Side-chain replacements in a minibinder against a MaoC-like protein

The target was a MaoC-like domain-containing protein from Cupriavidus necator, and the sequence used may represent a single domain of it. The site combined a helical surface, its neighbouring loops and a strand whose backbone was available for pairing.

Target sequence: MGESLWLPGAGPAGLARLPGDAAQAPEAGDASLYGLYPGQEARATRAFTQPDLDEYITLTGDANPYHTDPAFARARGFGGAVVPLPLLAGMFSDLLGTRLPGRGTGWMKQSLRLASAARLDEPLTACVRILRLRAGKDLVNLASVVTGADGRVVVQGESLVLVRNLADRGDCRAA

Starting minibinder, 75 residues: SLREFFLAFVRILQAASDAFFSKRPKEVEDDFETFDIGDGFVIRLDSRIVVDGDDDDDDDDGAVVDITFSLKKRR

Predicted complex (target, then binder):
Amino acid sequence: MGESLWLPGAGPAGLARLPGDAAQAPEAGDASLYGLYPGQEARATRAFTQPDLDEYITLTGDANPYHTDPAFARARGFGGAVVPLPLLAGMFSDLLGTRLPGRGTGWMKQSLRLASAARLDEPLTACVRILRLRAGKDLVNLASVVTGADGRVVVQGESLVLVRNLADRGDCRAA
Amino acid sequence: SLREFFLAFVRILQAASDAFFSKRPKEVEDDFETFDIGDGFVIRLDSRIVVDGDDDDDDDDGAVVDITFSLKKRR
């Protein structure tokens, strides 16, 4: 039962506890970062399936038995094949680059602390939430967390991103 | 290339994951690598993996990985 590097606040939603900023949205020209503000968040839920894992293994050559051999994972106390960390990190990349802040976002830093294993076919929820902006530097810090179906933290960390050429969010199809 | 960059990123995360699941002794791994991605741009990928198990205890201490991406215009 470890403490995560970052946890949502203790309140009911766990995500809306940024003091002072909740009462005042930044003015457009004043914040100067595309209308972004602390407490803003995006999330996505999905499960990774055996076909997803097979494609990952084929692409990367990752033959780690935690991902490829459910019996191996069970023998070590997990409930079955473990979802690879790169797939979990991909959930953050997707959110950051298509949703919040959106297309044009540059991924500058990412910290990750693994807290538990995620299983195949388990619904996993990734959430990124703006913690702080440095408008004069075009930088945004976001909390990044993946939780399992029961709400346990699977991986958590912080993203630092550059928002210099953010596209309109309604027009985010990749070319 | 972006492909080489992607695979290096995957390998860093694989290493952190392996350290977490294998519960290896406390260690720190720092590294960096650069990738030419075309049009005069280079990505520098810095990584630090810390396996923070207290001594030989088999506690639930995890692995922490820090990754920095630096995009630069080659001169």
């Amino acid at each position: 039962m470890g403490e995560s590097l970052w946890l949502p606040g203790a309140g009911p939603a766990g995500l809306a506890r940024l003091p002072g900023d909740a009462a005042q949205a930044p003015e457009a020209g004043d914040a100067s970062l595309y209308g972004l503000y602390p407490g803003q968040e995006a999330r996505a839920t999905r499960a990774f399936t055996q076909p997803d894992l097979d494609e990952y293994i084929t692409l990367t050559g990752d033959a780690n038995p935690y991902h490829t051999d459910p019996a191996f994972a069970r023998a070590r106390g997990f409930g079955g094949a473990v979802v690879p960390l790169p797939l979990l990190a991909g959930m953050f990349s997707d959110l950051l680059g298509t949703r919040l802040p959106g297309r044009g976002t540059g991924w500058m830093k990412q910290s990750l602390r693994l807290a538990s294993a995620a299983r195949l076919d388990e619904p996993l929820t990734a959430c990124v939430r703006i913690l702080r902006l440095r408008a004069g530097k075009d930088l945004v810090n976001l909390a990044s967390v993946v939780t399992g179906a029961d709400g346990r933290v699977v991986v958590q960390g912080e993203s630092l991103v550059l928002v210099r050429n953010l596209a309109d969010r309604g027009d985010c199809r990749a070319a | 290339s972006l492909r080489e960059f992607f695979l290096a990123f995957v390998r860093i995360l694989q290493a952190a994951s392996d350290a977490f699941f294998s519960k290896r002794p406390k260690e720190v791994e720092d590294d960096f690598e650069t990738f030419d991605i075309g049009d005069g741009f280079v990505i520098r990928l810095d990584s630090r993996i810390v396996v923070d198990g207290d001594d030989d205890d088999d506690d639930d201490d995890g692995a922490v990985v820090d990754i920095t991406f630096s995009l630069k215009k080659r001169r």

All structures and binding outcomes described here were computed, and none was measured in an experiment.

The starting binder met the target through its first helix and third strand. Along the helix, binder F6 and L7 rested against target L59 and T60, binder F9 against target W107, and binder V10 and L13 against a patch formed by target Y56, T60, L85 and P86. Binder Q14 made hydrogen bonds to target Y56 and D62. Further along, binder F20 covered target L114 and A115, while binder F21 lay among target Y66, F78, V82 and A117. The binder strand, from A63 to F69, ran antiparallel to the target strand and paired with its backbone between M108 and L114. Each step was made from, and compared with, the current lead, meaning the best-ranked design up to that point.

1. The replacement A63M, in the binder's third strand, ranked worse than the starting design, which remained the current lead. Alanine had formed a backbone hydrogen bond with target L114, whereas methionine leaned against L114 without that bond. The longer side chain may have pushed this end of the strand out of position, trading backbone pairing for a less useful hydrophobic contact.

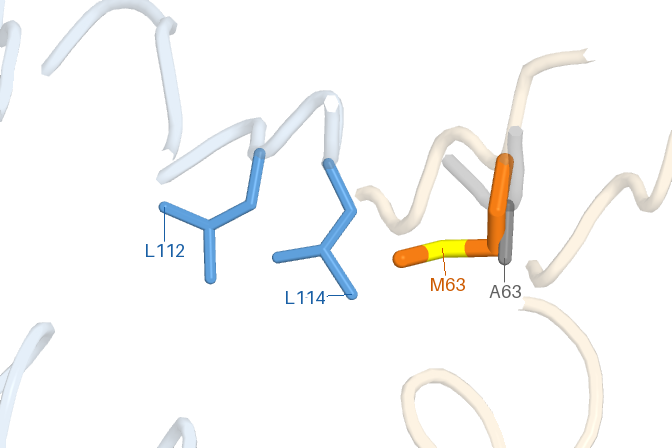
Binder A63M beside target L112 and L114, with the old side chain in gray, the new one in orange and target residues in blue. Throughout, dashed lines are the polar contacts of just the one model drawn; the discussion ignores those that don't recur across predictions.

2. F6H and Q14T, made together in the first helix, gave a predicted loss and were dropped. Binder F6 had lain against target L59, and binder Q14 had hydrogen-bonded to target Y56 and D62. The variant could not be placed reliably on the target, so its contacts were unknown. Histidine is more polar than phenylalanine and threonine has less reach than glutamine, and either difference could have contributed.

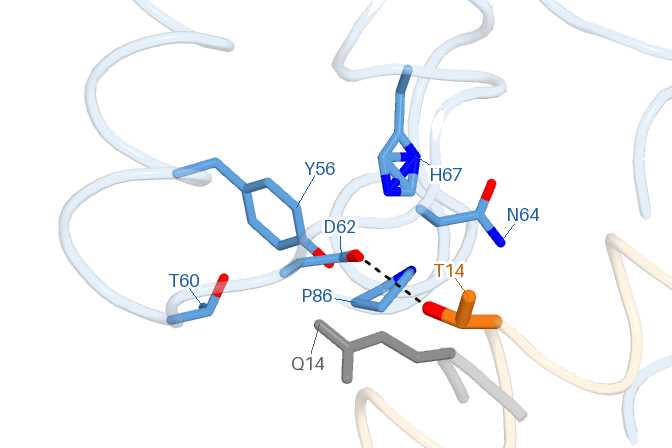
Binder Q14T with target Y56, T60, D62, N64, H67 and P86.

3. Combining F9I in the helix with I67Y in the third strand ranked worse, and neither was kept. Binder I9 lacked the contact that F9 had made with target W107, while binder Y67 retained the backbone bond to target Q110 and added packing against it. Elsewhere, binder D18 gained a hydrogen bond to target N64 and binder D66 met target S111, but binder F69 lost its packing with target M108. Weaker aromatic packing around W107 and M108 may have outweighed the additions, although the replacements were not tested separately.

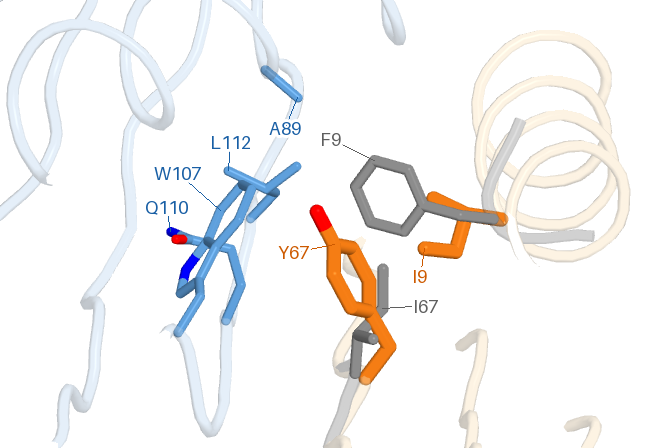
Binder I67Y and F9I with target A89, W107, Q110 and L112.

4. With S17D in the helix and I43V in the second strand, the ranking was essentially unchanged, and the current lead stood. Binder S17 had only grazed target L85 and L114. Aspartate sat against L85 and hydrogen-bonded to its backbone and to target H67, and binder D18 gained a bond to target N64. Binder position 43 had no lasting contact in either form. The new bonds may only have repaid the cost of removing water from a charged group.

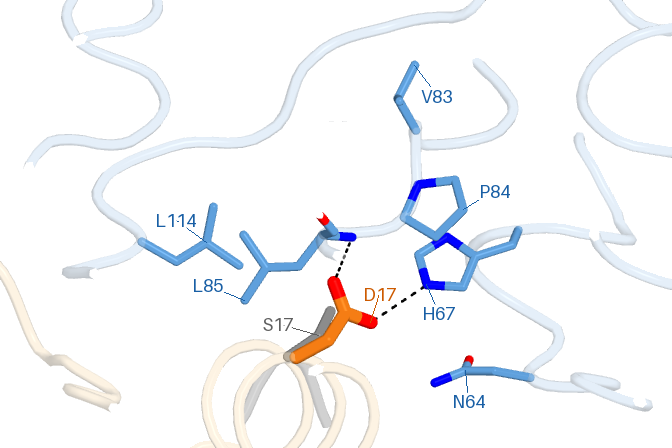
Binder S17D with target N64, H67, V83, P84, L85 and L114.

5. V65H, in the third strand, produced a predicted loss and was discarded. Valine had both paired with the backbone of target L112 and nestled against its side chain. No dependable bound arrangement emerged for the histidine variant. A compact hydrophobic residue that favors strands probably suited this leucine neighbour better than a larger, polar ring.

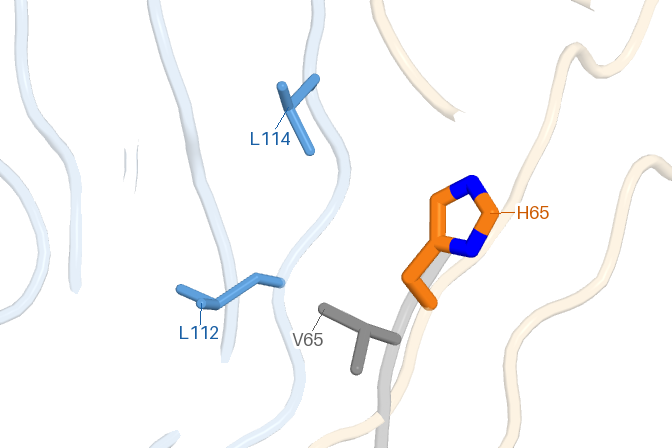
Binder V65H, laid onto the earlier design's pose, beside target L112 and L114.

6. I67L, further along the same strand, ranked better and became the current lead. Both residues made the same backbone bond with target Q110, so the local contacts did not explain the gain. The visible differences lay in the helix, where binder Q14 gave up its bond to target Y56 and its packing with target D62. It instead hydrogen-bonded to target H67 and the L85 backbone and rested against target P86. Leucine may have let the binder settle a little differently across the site.

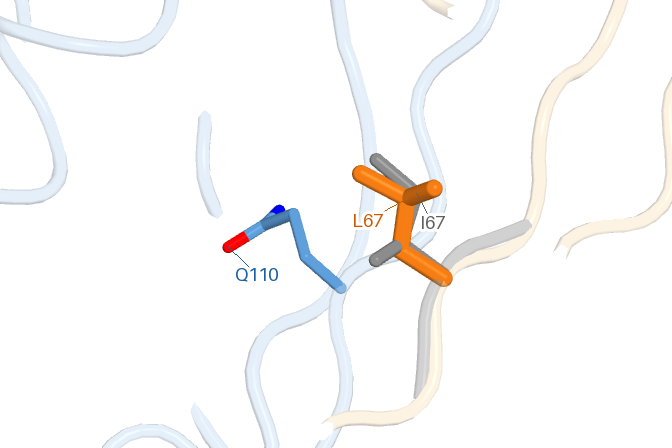
Binder I67L beside target Q110.

7. The helix replacement F6E brought a predicted loss against the new lead and was not retained. Phenylalanine had covered target L59 and T60, whereas glutamate found no consistent partner. Binder Q14 returned to packing with target D62 but lost its bond to the target L85 backbone and its contact with P86, and binder V65 lost its packing with target L112. A charged side chain appeared to be a poor substitute for a hydrophobic anchor, with effects that spread across the interface.

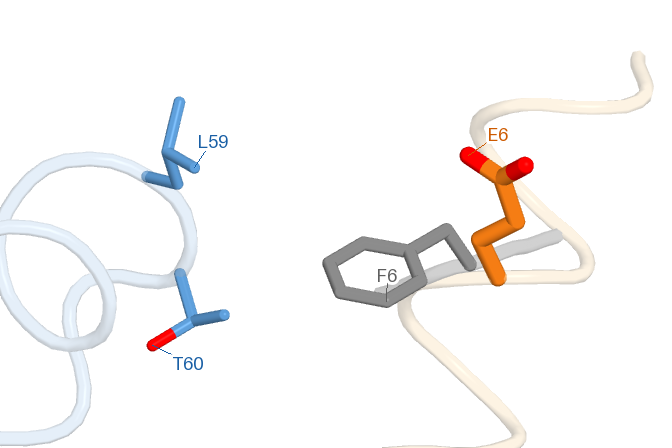
Binder F6E beside target L59 and T60.

8. F69L, in the third strand, ranked worse, leaving the current lead in place. Leucine preserved the backbone bond with target M108 but lost the packing that phenylalanine had made with target W107 and M108. Binder Q14 also gained contact with target D62. Because the backbone bond survived, the loss pointed to the side chain, whose broad ring probably covered the tryptophan and methionine better than leucine could.

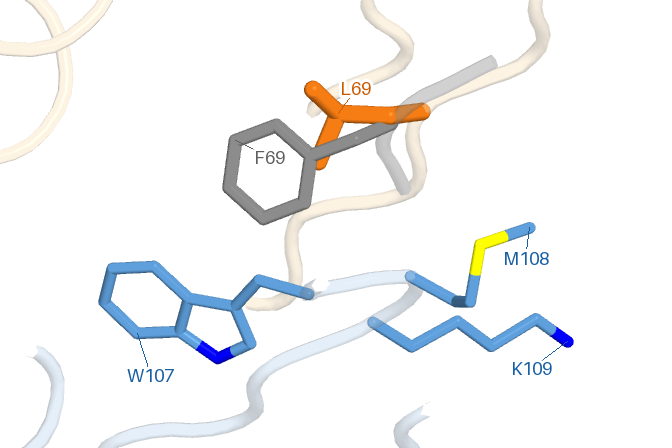
Binder F69L with target W107, M108 and K109.

9. D18Y in the helix and D60Y in a loop left the ranking about level and were not carried forward. Binder D18 had been marginally in touch with target N64, and Y18 lay against target Y66. Binder D60 had brushed target R113, while Y60 made no persistent contact. Binder Q14 again gained packing with target D62. An added aromatic contact here thus brought no evident benefit, at least in this pairing.

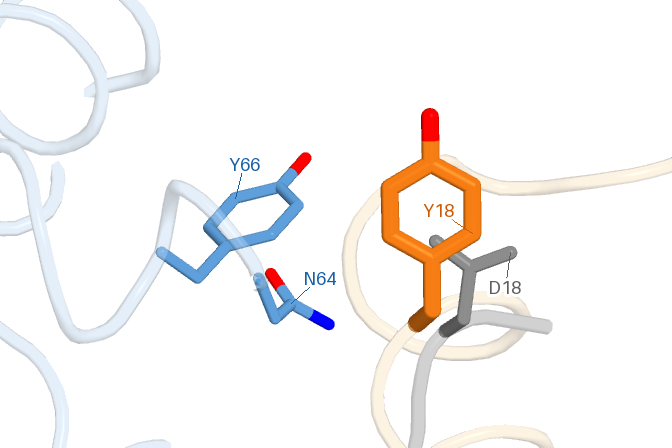
Binder D18Y beside target N64 and Y66.

10. The adjacent helix replacements F20Y and F21L yielded a predicted gain, and both joined I67L in the current lead. Binder Y20 kept the ring's packing with target L114, A115 and S116 and added hydrogen bonds to the backbone of A115 and S116. Binder L21 lost target A117 but stayed against target Y66, F78 and V82, with a backbone hydrogen bond to Y66. Binder S17 also drew closer to target L85. Tyrosine plausibly helped by satisfying backbone polar groups without giving up its ring, but its share could not be separated from that of leucine.

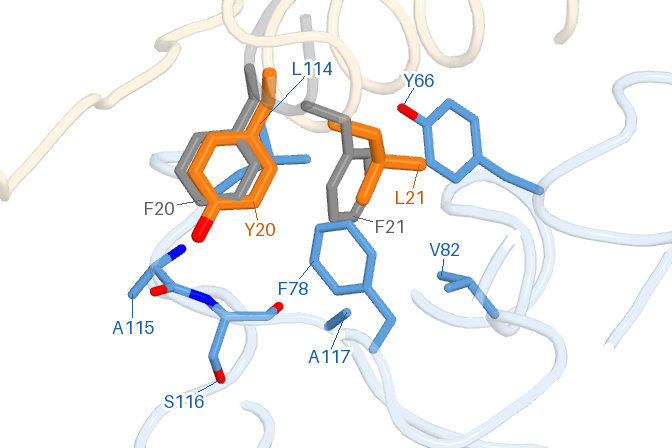
Binder F20Y and F21L with target Y66, F78, V82, L114, A115, S116 and A117.

11. S22N in the helix, together with E27F in the first strand, ranked better, and both were carried forward. Serine had scarcely reached target Y66, whereas asparagine lay against it and formed a hydrogen bond. Binder position 27 had no stable contact before or after, and a bond from binder D18 to target N64 disappeared. The longer polar side chain at position 22 offered the more direct explanation, though an indirect effect of F27 remained possible.

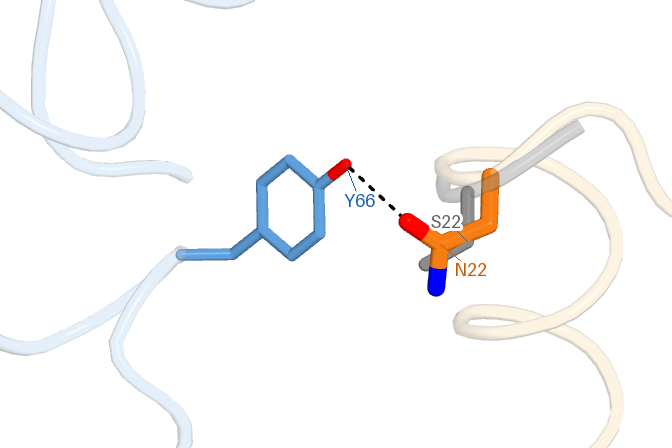
Binder S22N beside target Y66.

12. F9L and L13F, both in the helix, caused a large predicted loss and were rejected. Binder L9 no longer engaged target W107. Binder F13 kept leucine's contacts with target L85 and P86 and extended to target A89 and L112, but binder V10 came away from target Y56 and P86. The larger ring may have propped the helix off the surface, and the missing tryptophan contact may have added to the cost.

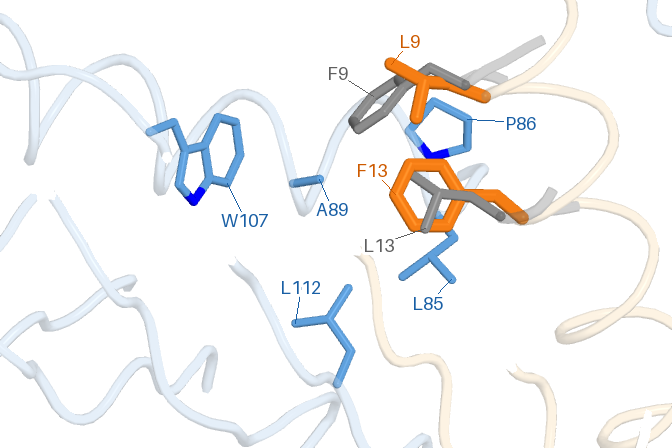
Binder L13F and F9L with target L85, P86, A89, W107 and L112.

13. L7M, near the start of the helix, made no appreciable difference to the ranking, so leucine stayed. Methionine rested against target T60 as leucine had, although binder V10 lost its contact with target Y56. The position seemed to accept either of these similarly sized hydrophobic side chains.

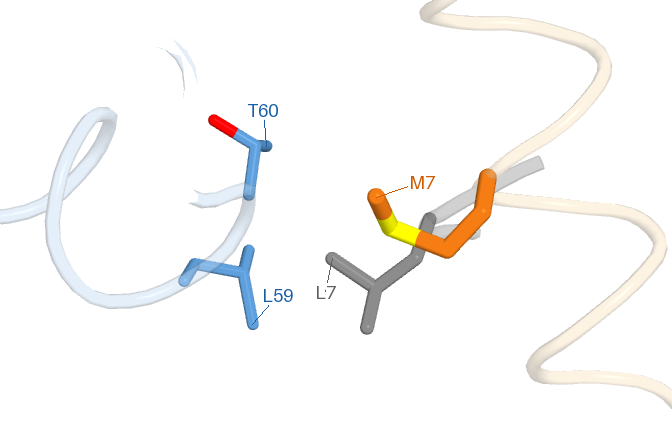
Binder L7M beside target L59 and T60.

14. A design with S17Y in the helix and F69I in the third strand ranked worse and was set aside. In place of serine's glancing contacts, binder Y17 lay among target H67, V82, P84, L85 and L114 and hydrogen-bonded to the target V83 backbone. Binder Q14 also met target P84. Binder I69 kept its backbone bond but lost the packing with target W107 and M108, as leucine had in step 8. That parallel made the missing ring a likely contributor and left the effect of tyrosine unresolved.

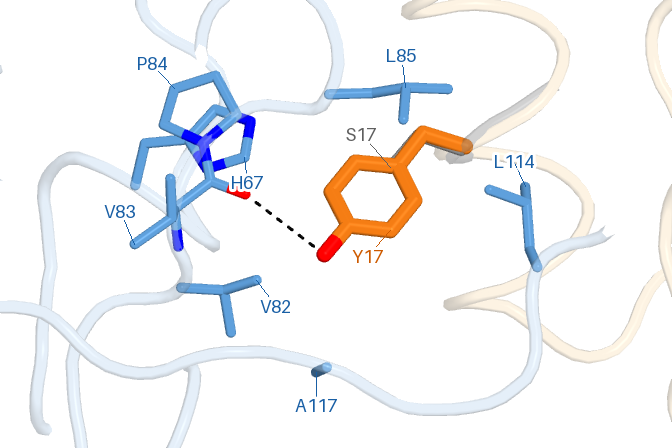
Binder S17Y with target H67, V82, V83, P84, L85, L114 and A117.

15. G62V, at the beginning of the third strand, ranked on a par with the current lead and was not adopted. Glycine had made no regular contact, and valine only skimmed target R113. This position probably lay too near the margin of the interface for a small hydrophobic group to matter.

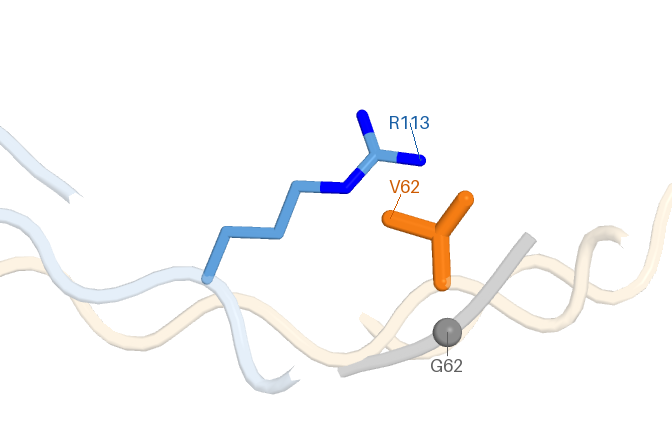
Binder G62V beside target R113.

16. The helix pair R3F and L13F ranked far worse, and the current lead was unchanged. Binder F3 settled against target L59, which arginine had hardly reached. Binder F13 again added target A89 and L112 to its contacts with L85 and P86, while binder V10 lost target Y56 and binder V65 lost its packing with target L112. Since L13F was shared with the large loss in step 12, crowding at position 13 was the likeliest cause, although it was never tried alone.

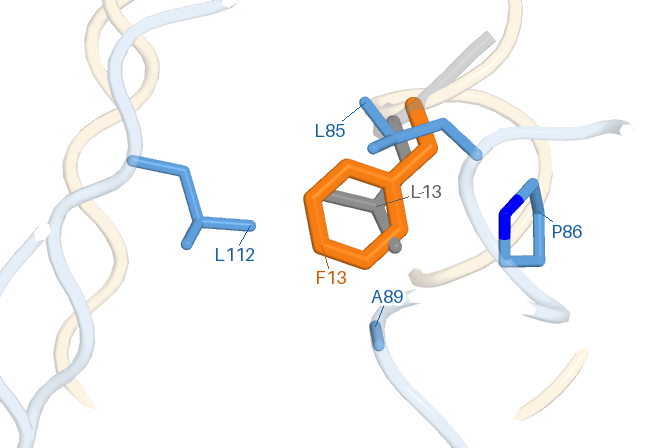
Binder L13F with target L85, P86, A89 and L112.

17. L21V, in the helix, led to a large predicted loss, and leucine was retained. Valine still touched target Y66 and F78 but lost target V82 and the backbone hydrogen bond to Y66. The neighbouring binder N22 also lost its packing with Y66. Valine is shorter than leucine or phenylalanine and branches next to the backbone, so it probably underfilled this hydrophobic pocket and may have disturbed the end of the helix.

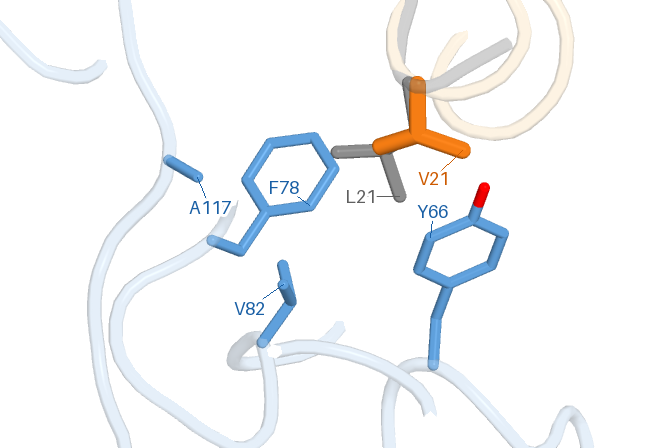
Binder L21V with target Y66, F78, V82 and A117.

18. A16S in the helix and A63R in the third strand ranked worse together and were not kept. Binder A16 had lightly touched target L114, and serine lost that contact. Binder R63 only brushed target L112, R113 and L114 and lacked alanine's backbone bond to L114, while binder L21 lost target V82. As in step 1, a long side chain at position 63 seemed to interfere with strand pairing, though serine may have shared in the loss.

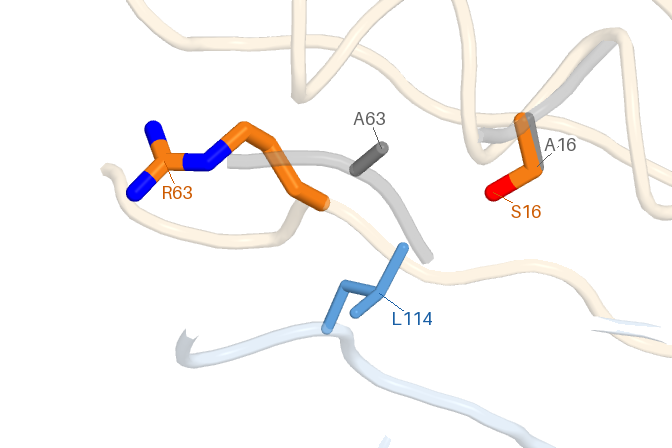
Binder A63R and A16S beside target L114.

The best design overall was the one reached in step 11, carrying I67L, F20Y, F21L, S22N and E27F. It ranked far better than the starting design, and its interface was predicted with confidence.

Final sequence: SLREFFLAFVRILQAASDAYLNKRPKFVEDDFETFDIGDGFVIRLDSRIVVDGDDDDDDDDGAVVDLTFSLKKRR

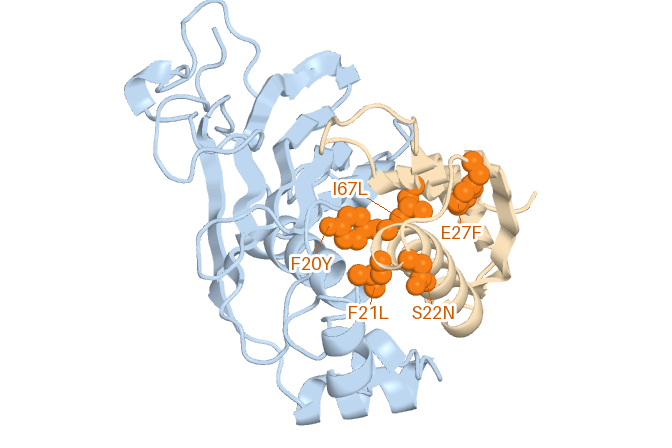
The whole final complex, with the target in pale blue, the binder in pale orange and the side chains that differ from the start as orange spheres.

Taken together, the predictions favored a binder that paired a strand with target M108 to L114 and laid a largely hydrophobic helix alongside. On the binder strand, they favored a small residue at 63, valine at 65 against target L112, leucine at 67 and an aromatic ring at 69 against target W107 and M108. On the binder helix, they favored phenylalanine at 6 and probably at 9, leucine or methionine at 7, and moderately sized aliphatic residues at 10 and 13 over the patch around target P86. Binder Q14 supplied hydrogen bonds to target D62, H67 and the L85 backbone. At the far end of the helix, the preferred combination was tyrosine at 20 for the backbone of target A115 and S116, leucine at 21 for the pocket of target Y66, F78 and V82, and asparagine at 22 for Y66.

The predictions disfavored polar or charged residues at binder positions 6 and 65, long side chains at 63, valine at 21, loss of the ring at 69 and, most likely, a bulky ring at 13. Additional contacts did not by themselves improve the ranking, and the predicted gains came in designs that preserved both the strand pairing and the hydrophobic anchors.